# Nanobody recognition of the hydroxylase Patl_2273

The target was the Fe2OG dioxygenase domain of the PKHD-type hydroxylase Patl_2273 from Pseudoalteromonas atlantica.

Target sequence: KIYPPKFNRYQGGEHYGLHVDASVMPIPNSHQMLRTDLSATLFLSEPKTYDGGELSIETQFGLQQIKLNAGSVILYPANSLHQVNPVTKGRRTASFFWIES

Starting nanobody, numbered sequentially along its chain: QVQLVESGGGLVQAGGSLRLSCAASGFTSSTDTDAWFRRAPGKEREFVAAIISNGGSTYYTDSVKGRFTISRDHAKNTVSLQMNSLRPEDTAVYYCARFRHLLILYQDGMYDYWGQGTRVTVSA

Backbone model:
Amino acid sequence: KIYPPKFNRYQGGEHYGLHVDASVMPIPNSHQMLRTDLSATLFLSEPKTYDGGELSIETQFGLQQIKLNAGSVILYPANSLHQVNPVTKGRRTASFFWIES
Amino acid sequence: QVQLVESGGGLVQAGGSLRLSCAASGFTSSTDTDAWFRRAPGKEREFVAAIISNGGSTYYTDSVKGRFTISRDHAKNTVSLQMNSLRPEDTAVYYCARFRHLLILYQDGMYDYWGQGTRVTVSA
């Protein structure tokens, strides 16, 4: 089960500070709830077209900085501590959604 | 049944202040991101500020940082935007929006609920 994808475009210093994602989300126009087992980020901008904007995730192997090619998706636990670093040049567009596995 | 209603817009001279308010009704959850967007004449609607209900984290577009303050009153289920040191370029229709999750969204098309807007005019 997948939450309907959302899009976010970062530019001009925009960021999302350190957080974990909500563990449950209401599905629009429904009485149903979605359990957020996995967070997904689909990169839509080529990494060379913007500065900053790394998805920073704390993992058991330390802090990972992730900036994938357009068309690539990363799945990570929704309860992982993560952030989007400020986009200081260019524009970073990504789609994100949640998966109940 | 759910509704967002903005108030507090009006005409103000440059350097002045206004406080916008957004009353939310019909919602059954407190895990929300509330935001203000604005549309200036001839321009696209742009992000102004957001507040995430859990923890109260706030986000601002660069042009309003230090001048605008977003706040939320959980008991009254209202979101306010205190606008100080207003400039003519702040002239716009201001919209309040709600996303029923704890996430910042900079794109206006991604919020699920919207108010009708309140007009702010800042004269030179």

All structures and outcomes here were computed, and no binding was measured.

## The central and late stretches of CDR3

The first mutant carried D112S in the binder's CDR3 loop. The starting design could not be placed reliably on the target, so the partners of D112 were unknown. The model suggested that the mutation loosened binding. It removed a negative charge, but the placement remained too uncertain to explain the loss.

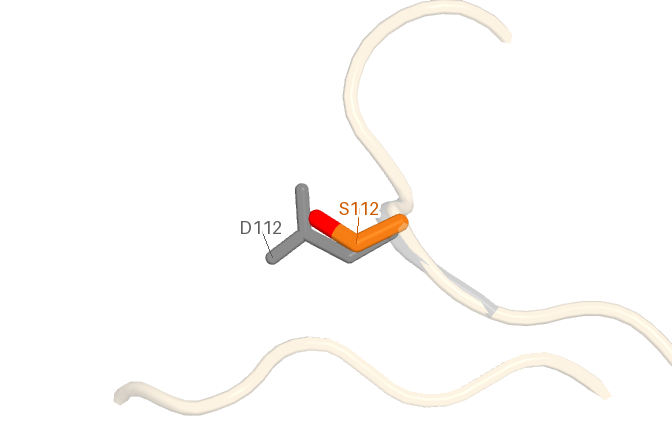
D112S, with the old binder laid onto the new pose and the old side chain gray, the new orange; target residues, blue in close-ups, are too distant to be drawn. Throughout, dashed lines are the polar contacts of just the one model drawn; a bond that most other predictions lack is treated as absent in the text.

I104N replaced a binder isoleucine, also without known partners, with a polar amide. Once it was introduced, the nanobody was predicted to bind more loosely than the starting design. Lost hydrophobic surface may have mattered, though there were no dependable contacts to confirm this.

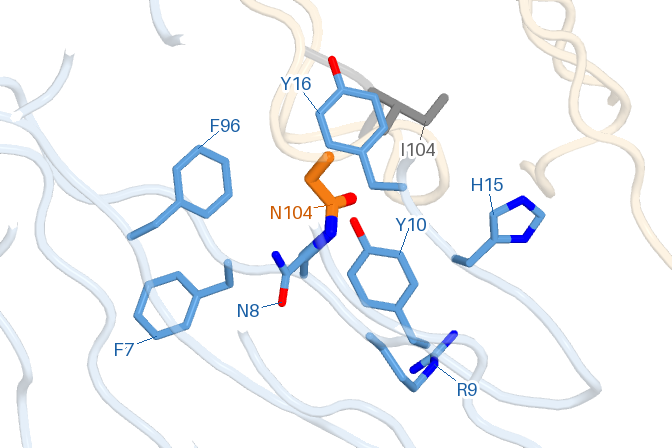
I104N beside target F7, N8, R9, Y10, H15, Y16 and F96.

I104F put an aromatic ring at the same position. Predicted affinity was diminished against the starting design, and the binding geometry stayed unresolved. Together, the two substitutions hinted that this position preferred an aliphatic side chain.

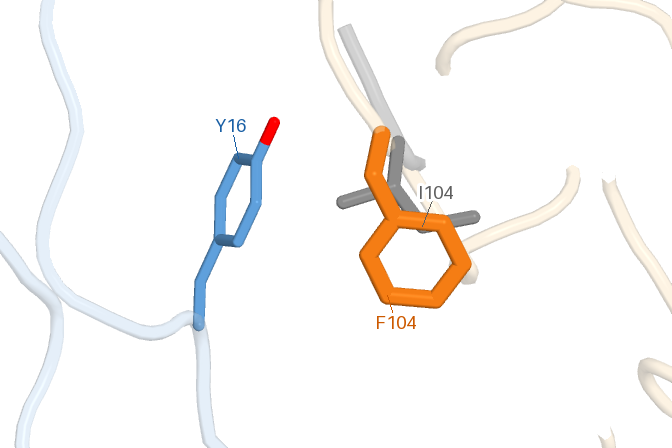
I104F near target Y16, with the old binder laid onto the new pose.

Y106P exchanged a binder tyrosine, whose contacts were undefined, for proline. In the model, this made the nanobody less sticky toward the target. No reliable complex emerged, but proline lacks both the phenol ring and a backbone NH, and either loss could have been costly.

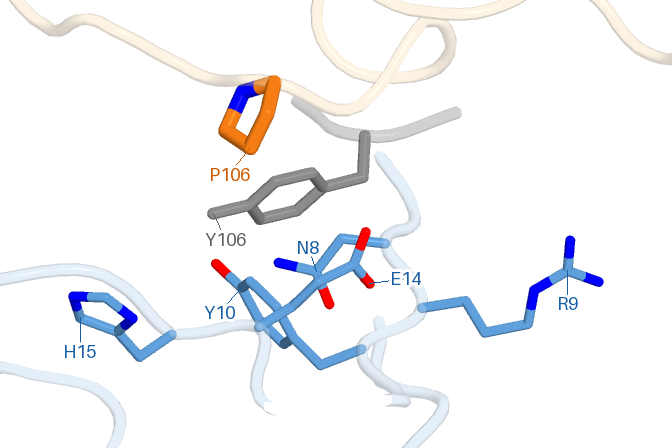
Y106P beside target N8, R9, Y10, E14 and H15.

Y106L replaced the same tyrosine while keeping the backbone NH. This mutant's computed affinity decreased relative to the starting design, which remained the best design so far. Its placement was also uncertain, but the result suggested that the tyrosine side chain itself was useful.

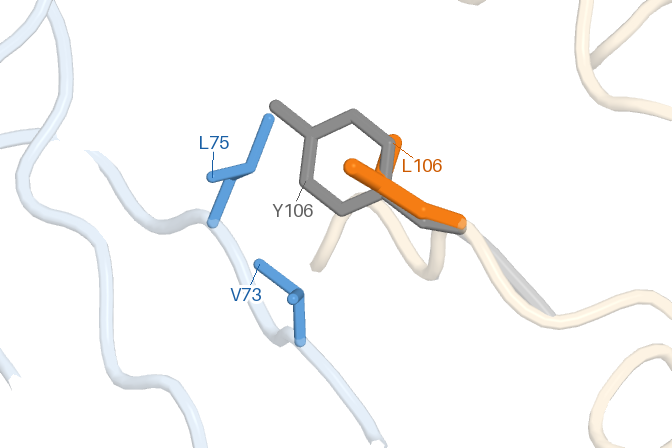
Y106L near target V73 and L75, with the old binder laid onto the new pose.

L102T put threonine in place of a binder leucine with no assignable partners. With it in place, predicted binding was far stronger, and the mutation was carried forward. The complex was now well defined: T102 made a backbone hydrogen bond to target Y16 and a hydrogen bond to the backbone of target A22. An uncharged side chain with a polar group may have suited this target loop better than leucine.

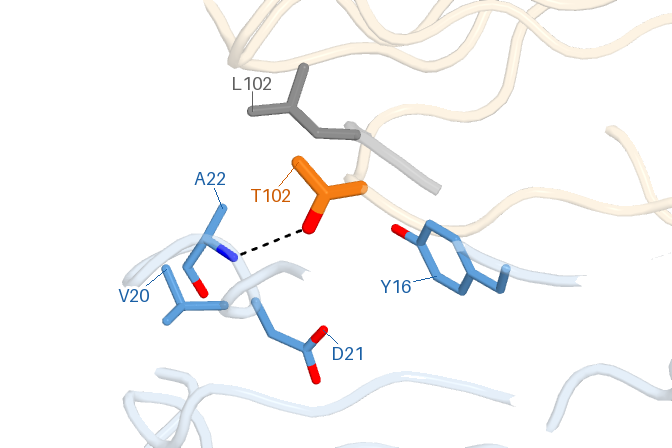
L102T beside target Y16, V20, D21 and A22.

D112E lengthened the binder aspartate, which in this complex formed a salt bridge with target K6, hydrogen-bonded to Y3 and rested against P28. The model suggested much looser binding than for the best design so far, and the mutant could no longer be placed with confidence. Since the charge was conserved, the site probably depended on the particular reach of aspartate.

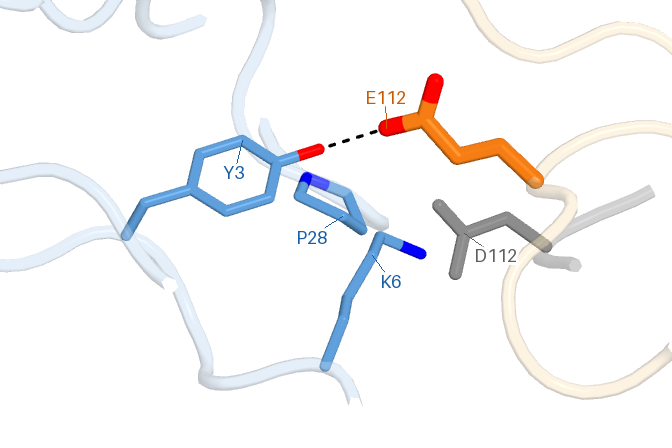
D112E beside target Y3, K6 and P28.

## The aromatic patch at target Y16, F96 and W98

L103A trimmed a binder leucine that lay against target Y16, F96 and W98. Once it was made, the nanobody was predicted to bind more tightly, and the mutation was kept. A103 touched F96 and formed a backbone hydrogen bond to Y16, while binder L105 also reached F96. Removing bulk may have let the loop settle against the target.

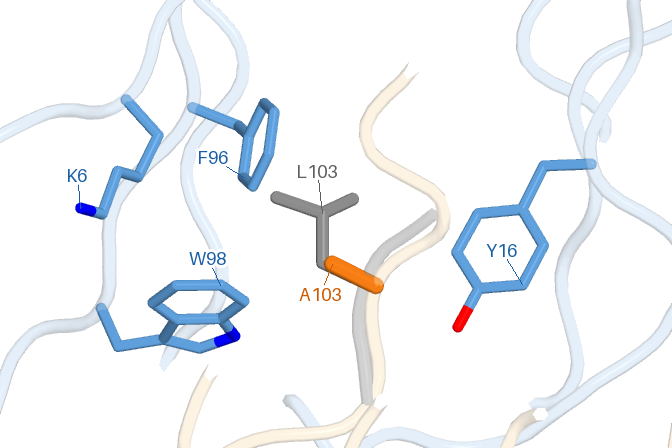
L103A beside target K6, Y16, F96 and W98.

A103I placed a branched side chain where alanine had touched target F96 and bonded to Y16. Predicted affinity was greatly diminished, so alanine stayed. I103 kept the backbone bond and touched all three aromatic residues, but binder T31, F99 and H101 lost their contacts with target A22, M25 and T36, respectively. Branched bulk here seemed to gain local packing at the expense of the wider fit.

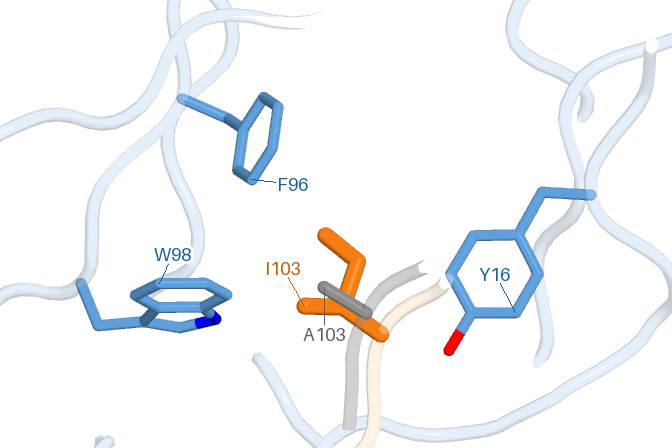
A103I beside target Y16, F96 and W98.

The next mutant combined A103E, at that same alanine, with M110Q. Binder M110 had lain against target K6 and F7, with a backbone hydrogen bond to K6. In the model, the pair made the binder stickier, and both were carried forward.

E103 packed against target Y16 and W98, although it lost the backbone bond and sat near the like charge of D21. Q110 kept the K6 bond and added one to the backbone of target F7. Binder H101 gained a hydrogen bond to target W98, while binder L105 left F96. The new polar bonds may have outweighed the repulsion, but neither mutation could be credited alone.

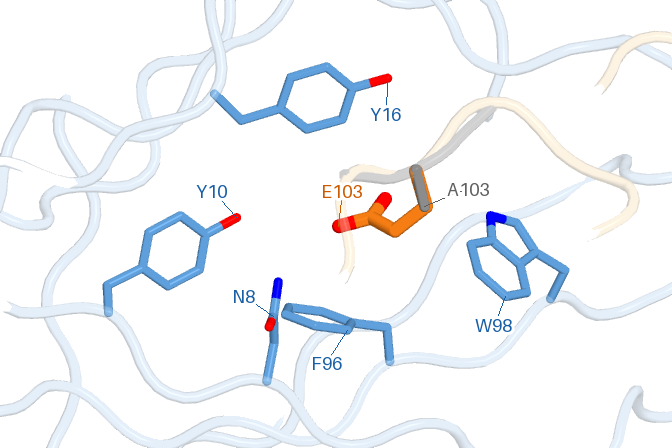
A103E, from the double mutant, beside target N8, Y10, Y16, F96 and W98.

## Around target M25 and Y16

F99W enlarged a binder ring that nestled among target Y3, K6, M25 and W98. This mutant's computed affinity decreased, and phenylalanine was retained. W99 lost Y3, and binder S30, T31 and E103 also lost contacts, although L105 regained target F96. The indole was probably too large to fit without displacing its neighbors.

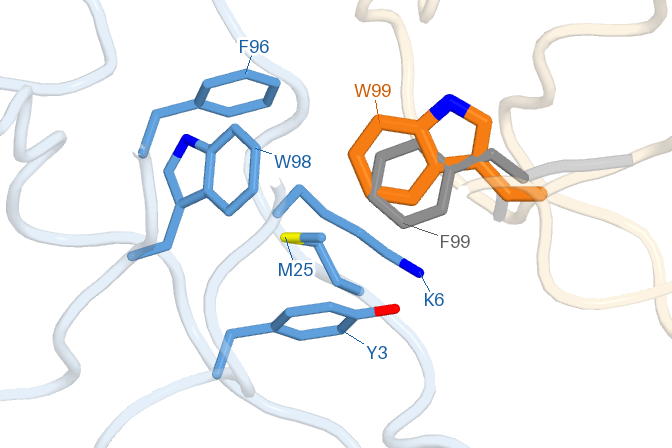
F99W beside target Y3, K6, M25, F96 and W98.

In the binder's CDR2, I52Y replaced an isoleucine that leaned on target Y16. With tyrosine in place, predicted binding was weaker than for the best design so far. Y52 still touched Y16, and binder E103 and L105 gained contacts. However, the hydrogen bonds from binder H101 to target W98 and from binder T102 to target A22 disappeared, suggesting that extra bulk in CDR2 had disturbed CDR3.

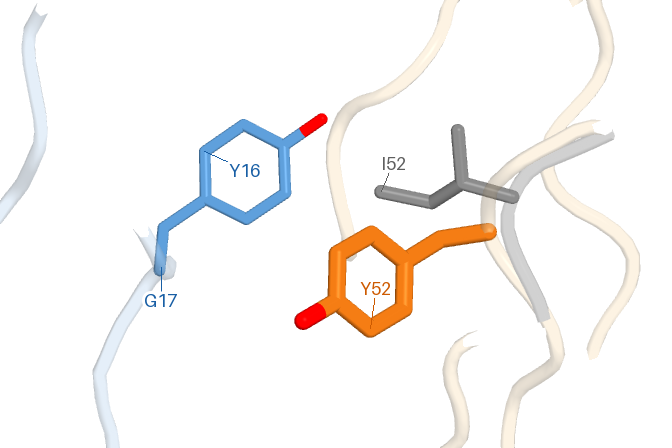
I52Y beside target Y16 and G17.

H101G removed a binder side chain that touched target D21, A22, M25, T36 and W98 and hydrogen-bonded to W98. The modeled complex suggested tighter binding, and the mutation was kept. G101 only grazed M25. Binder L105 regained target F96, but binder T31, E103 and D112 each lost an interaction. The contacts did not explain the gain; glycine may have relieved crowding or backbone strain.

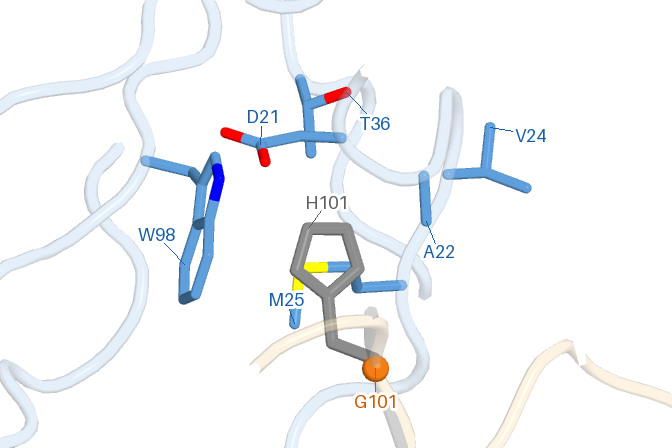
H101G beside target D21, A22, V24, M25, T36 and W98.

## The target strand from K6 to Y10

L105Y replaced the binder leucine that rested on target F96. Once it was introduced, the nanobody was predicted to bind far more loosely, so leucine stayed. Y105 lay along target K6, F7 and N8 instead of F96. The larger ring apparently could not use the hydrophobic space that leucine had filled.

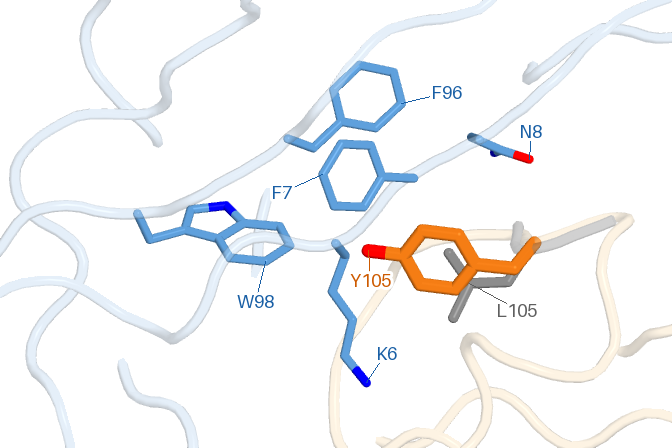
L105Y beside target K6, F7, N8, F96 and W98.

Y106Q changed a binder tyrosine that packed against target Y10 and E14, hydrogen-bonded to the backbone of H15 and made a backbone bond to N8. Predicted affinity fell sharply below that of the best design so far. Q106 offered only a hydrogen bond to N8. Binder Y59 also lost its hold on target Y16 and G17, and binder Q107 its bond to target R9. The ring therefore seemed to support the interface well beyond its own contacts.

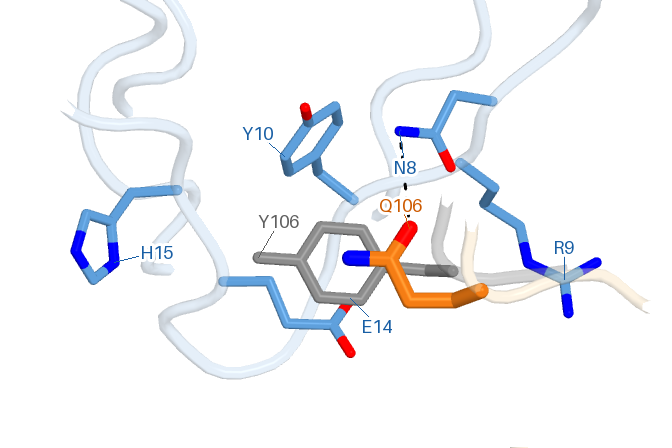
Y106Q beside target N8, R9, Y10, E14 and H15.

## The target loop from H15 to A22

T102Y enlarged the binder threonine that bonded to target Y16 and A22 and packed against A22. In the model, the binder was about as sticky as before, and threonine was retained. Y102 kept the Y16 backbone bond and the A22 packing but lost the A22 hydrogen bond, while binder S30 left target P26. That hydrogen bond thus appeared dispensable, and the site tolerated hydroxyl-bearing residues of very different sizes.

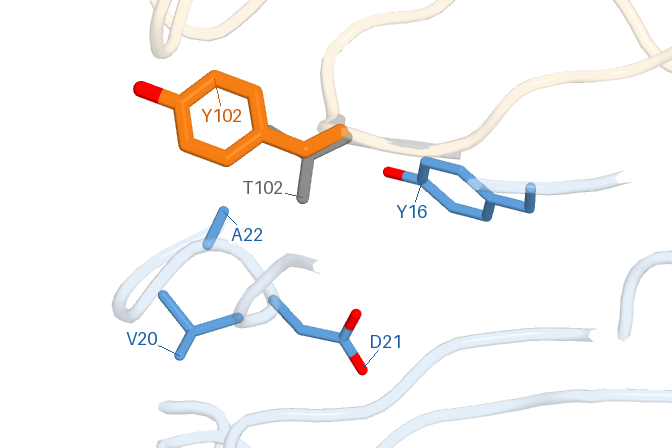
T102Y beside target Y16, V20, D21 and A22.

F99R and T102D together placed charges where binder F99 had touched target Y3, K6, M25 and W98, and binder T102 had held Y16 and A22. This mutant's computed affinity decreased greatly, and neither mutation was kept. The binder shifted on the target. R99 lost the ring's packing and approached the positive charge of K6, while D102 kept only the Y16 backbone bond. A new salt bridge from binder E103 to K6 did not compensate. Lost packing and repulsion were plausible causes, but the two mutations could not be separated.

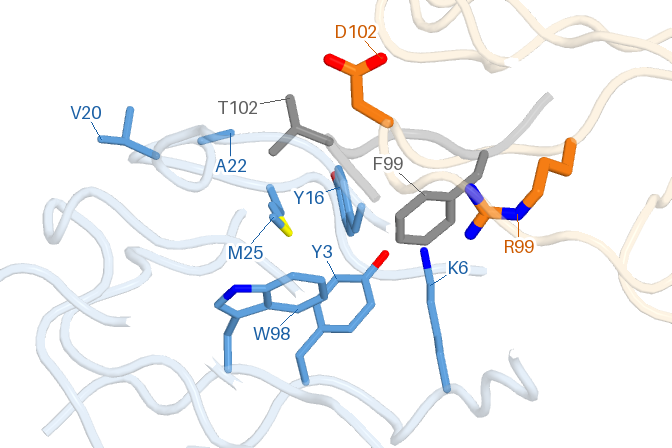
F99R and T102D beside target Y3, K6, Y16, V20, A22, M25 and W98.

Y59N shortened a binder CDR2 tyrosine that lay against target H15 and Y16 and hydrogen-bonded to the backbone of G17. With asparagine in place, predicted binding was weaker than for the best design so far. N59 bonded to the H15 backbone instead, which probably could not make up for the missing ring.

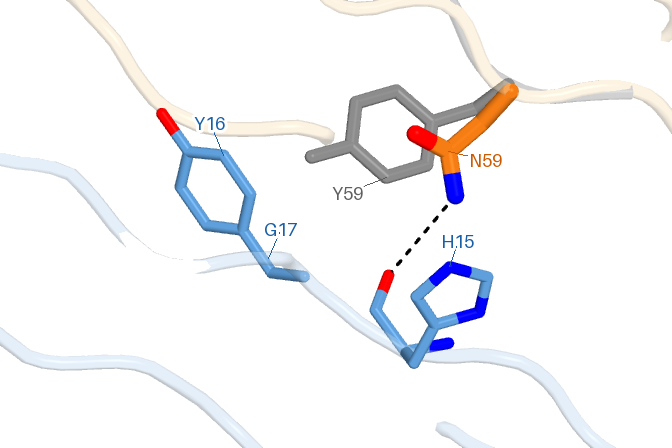
Y59N beside target H15, Y16 and G17.

I104V trimmed the binder isoleucine that touched target Y16 and made a backbone hydrogen bond to N8. The modeled complex suggested essentially unchanged binding, and isoleucine stayed. V104 preserved both interactions, and binder E103 regained its backbone bond to Y16. A slightly smaller aliphatic side chain seemed sufficient.

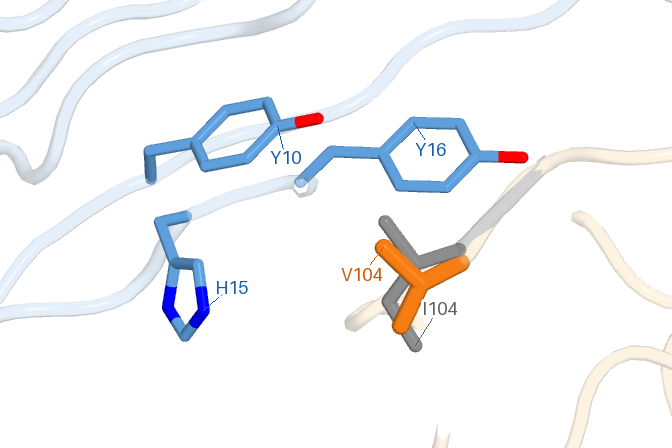
I104V beside target Y10, H15 and Y16.

## The interface as a whole

The best design overall carried H101G, L102T, L103E and M110Q. It had a confidently modeled interface and was predicted to bind far better than the starting nanobody.

Final sequence: QVQLVESGGGLVQAGGSLRLSCAASGFTSSTDTDAWFRRAPGKEREFVAAIISNGGSTYYTDSVKGRFTISRDHAKNTVSLQMNSLRPEDTAVYYCARFRGTEILYQDGQYDYWGQGTRVTVSA

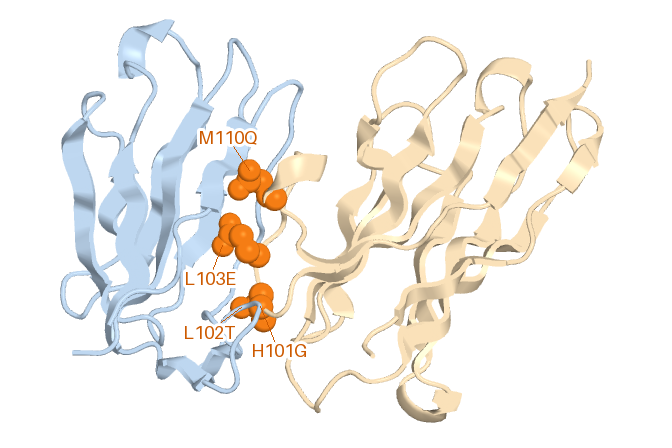
The whole final complex, with the target pale blue, the binder pale orange and side chains that differ from the start as orange spheres.

The predictions favored a binder whose CDR3 followed the target's K6 to Y10 strand, with backbone hydrogen bonds from positions 104, 106 and 110. They also favored closely fitted side chains: phenylalanine at 99 against target M25 and W98, isoleucine or valine at 104 against Y16, leucine at 105 against F96, tyrosine at 106 against Y10, and aspartate at 112 opposite K6. In CDR2, binder I52 and Y59 were preferred around target Y16.

Elsewhere in the binder, the predictions favored glycine at 101 and threonine or tyrosine at 102. Position 103 did well with alanine, and better with glutamate accompanied by glutamine at 110. The models disfavored branched hydrophobic bulk at 103, larger aromatic side chains at 52, 99 and 105, loss of tyrosine at 59 or 106, serine or glutamate at 112, and arginine at 99 paired with aspartate at 102. Added contacts at a single position were a poor guide to predicted affinity, which seemed to depend on how the whole loop fitted.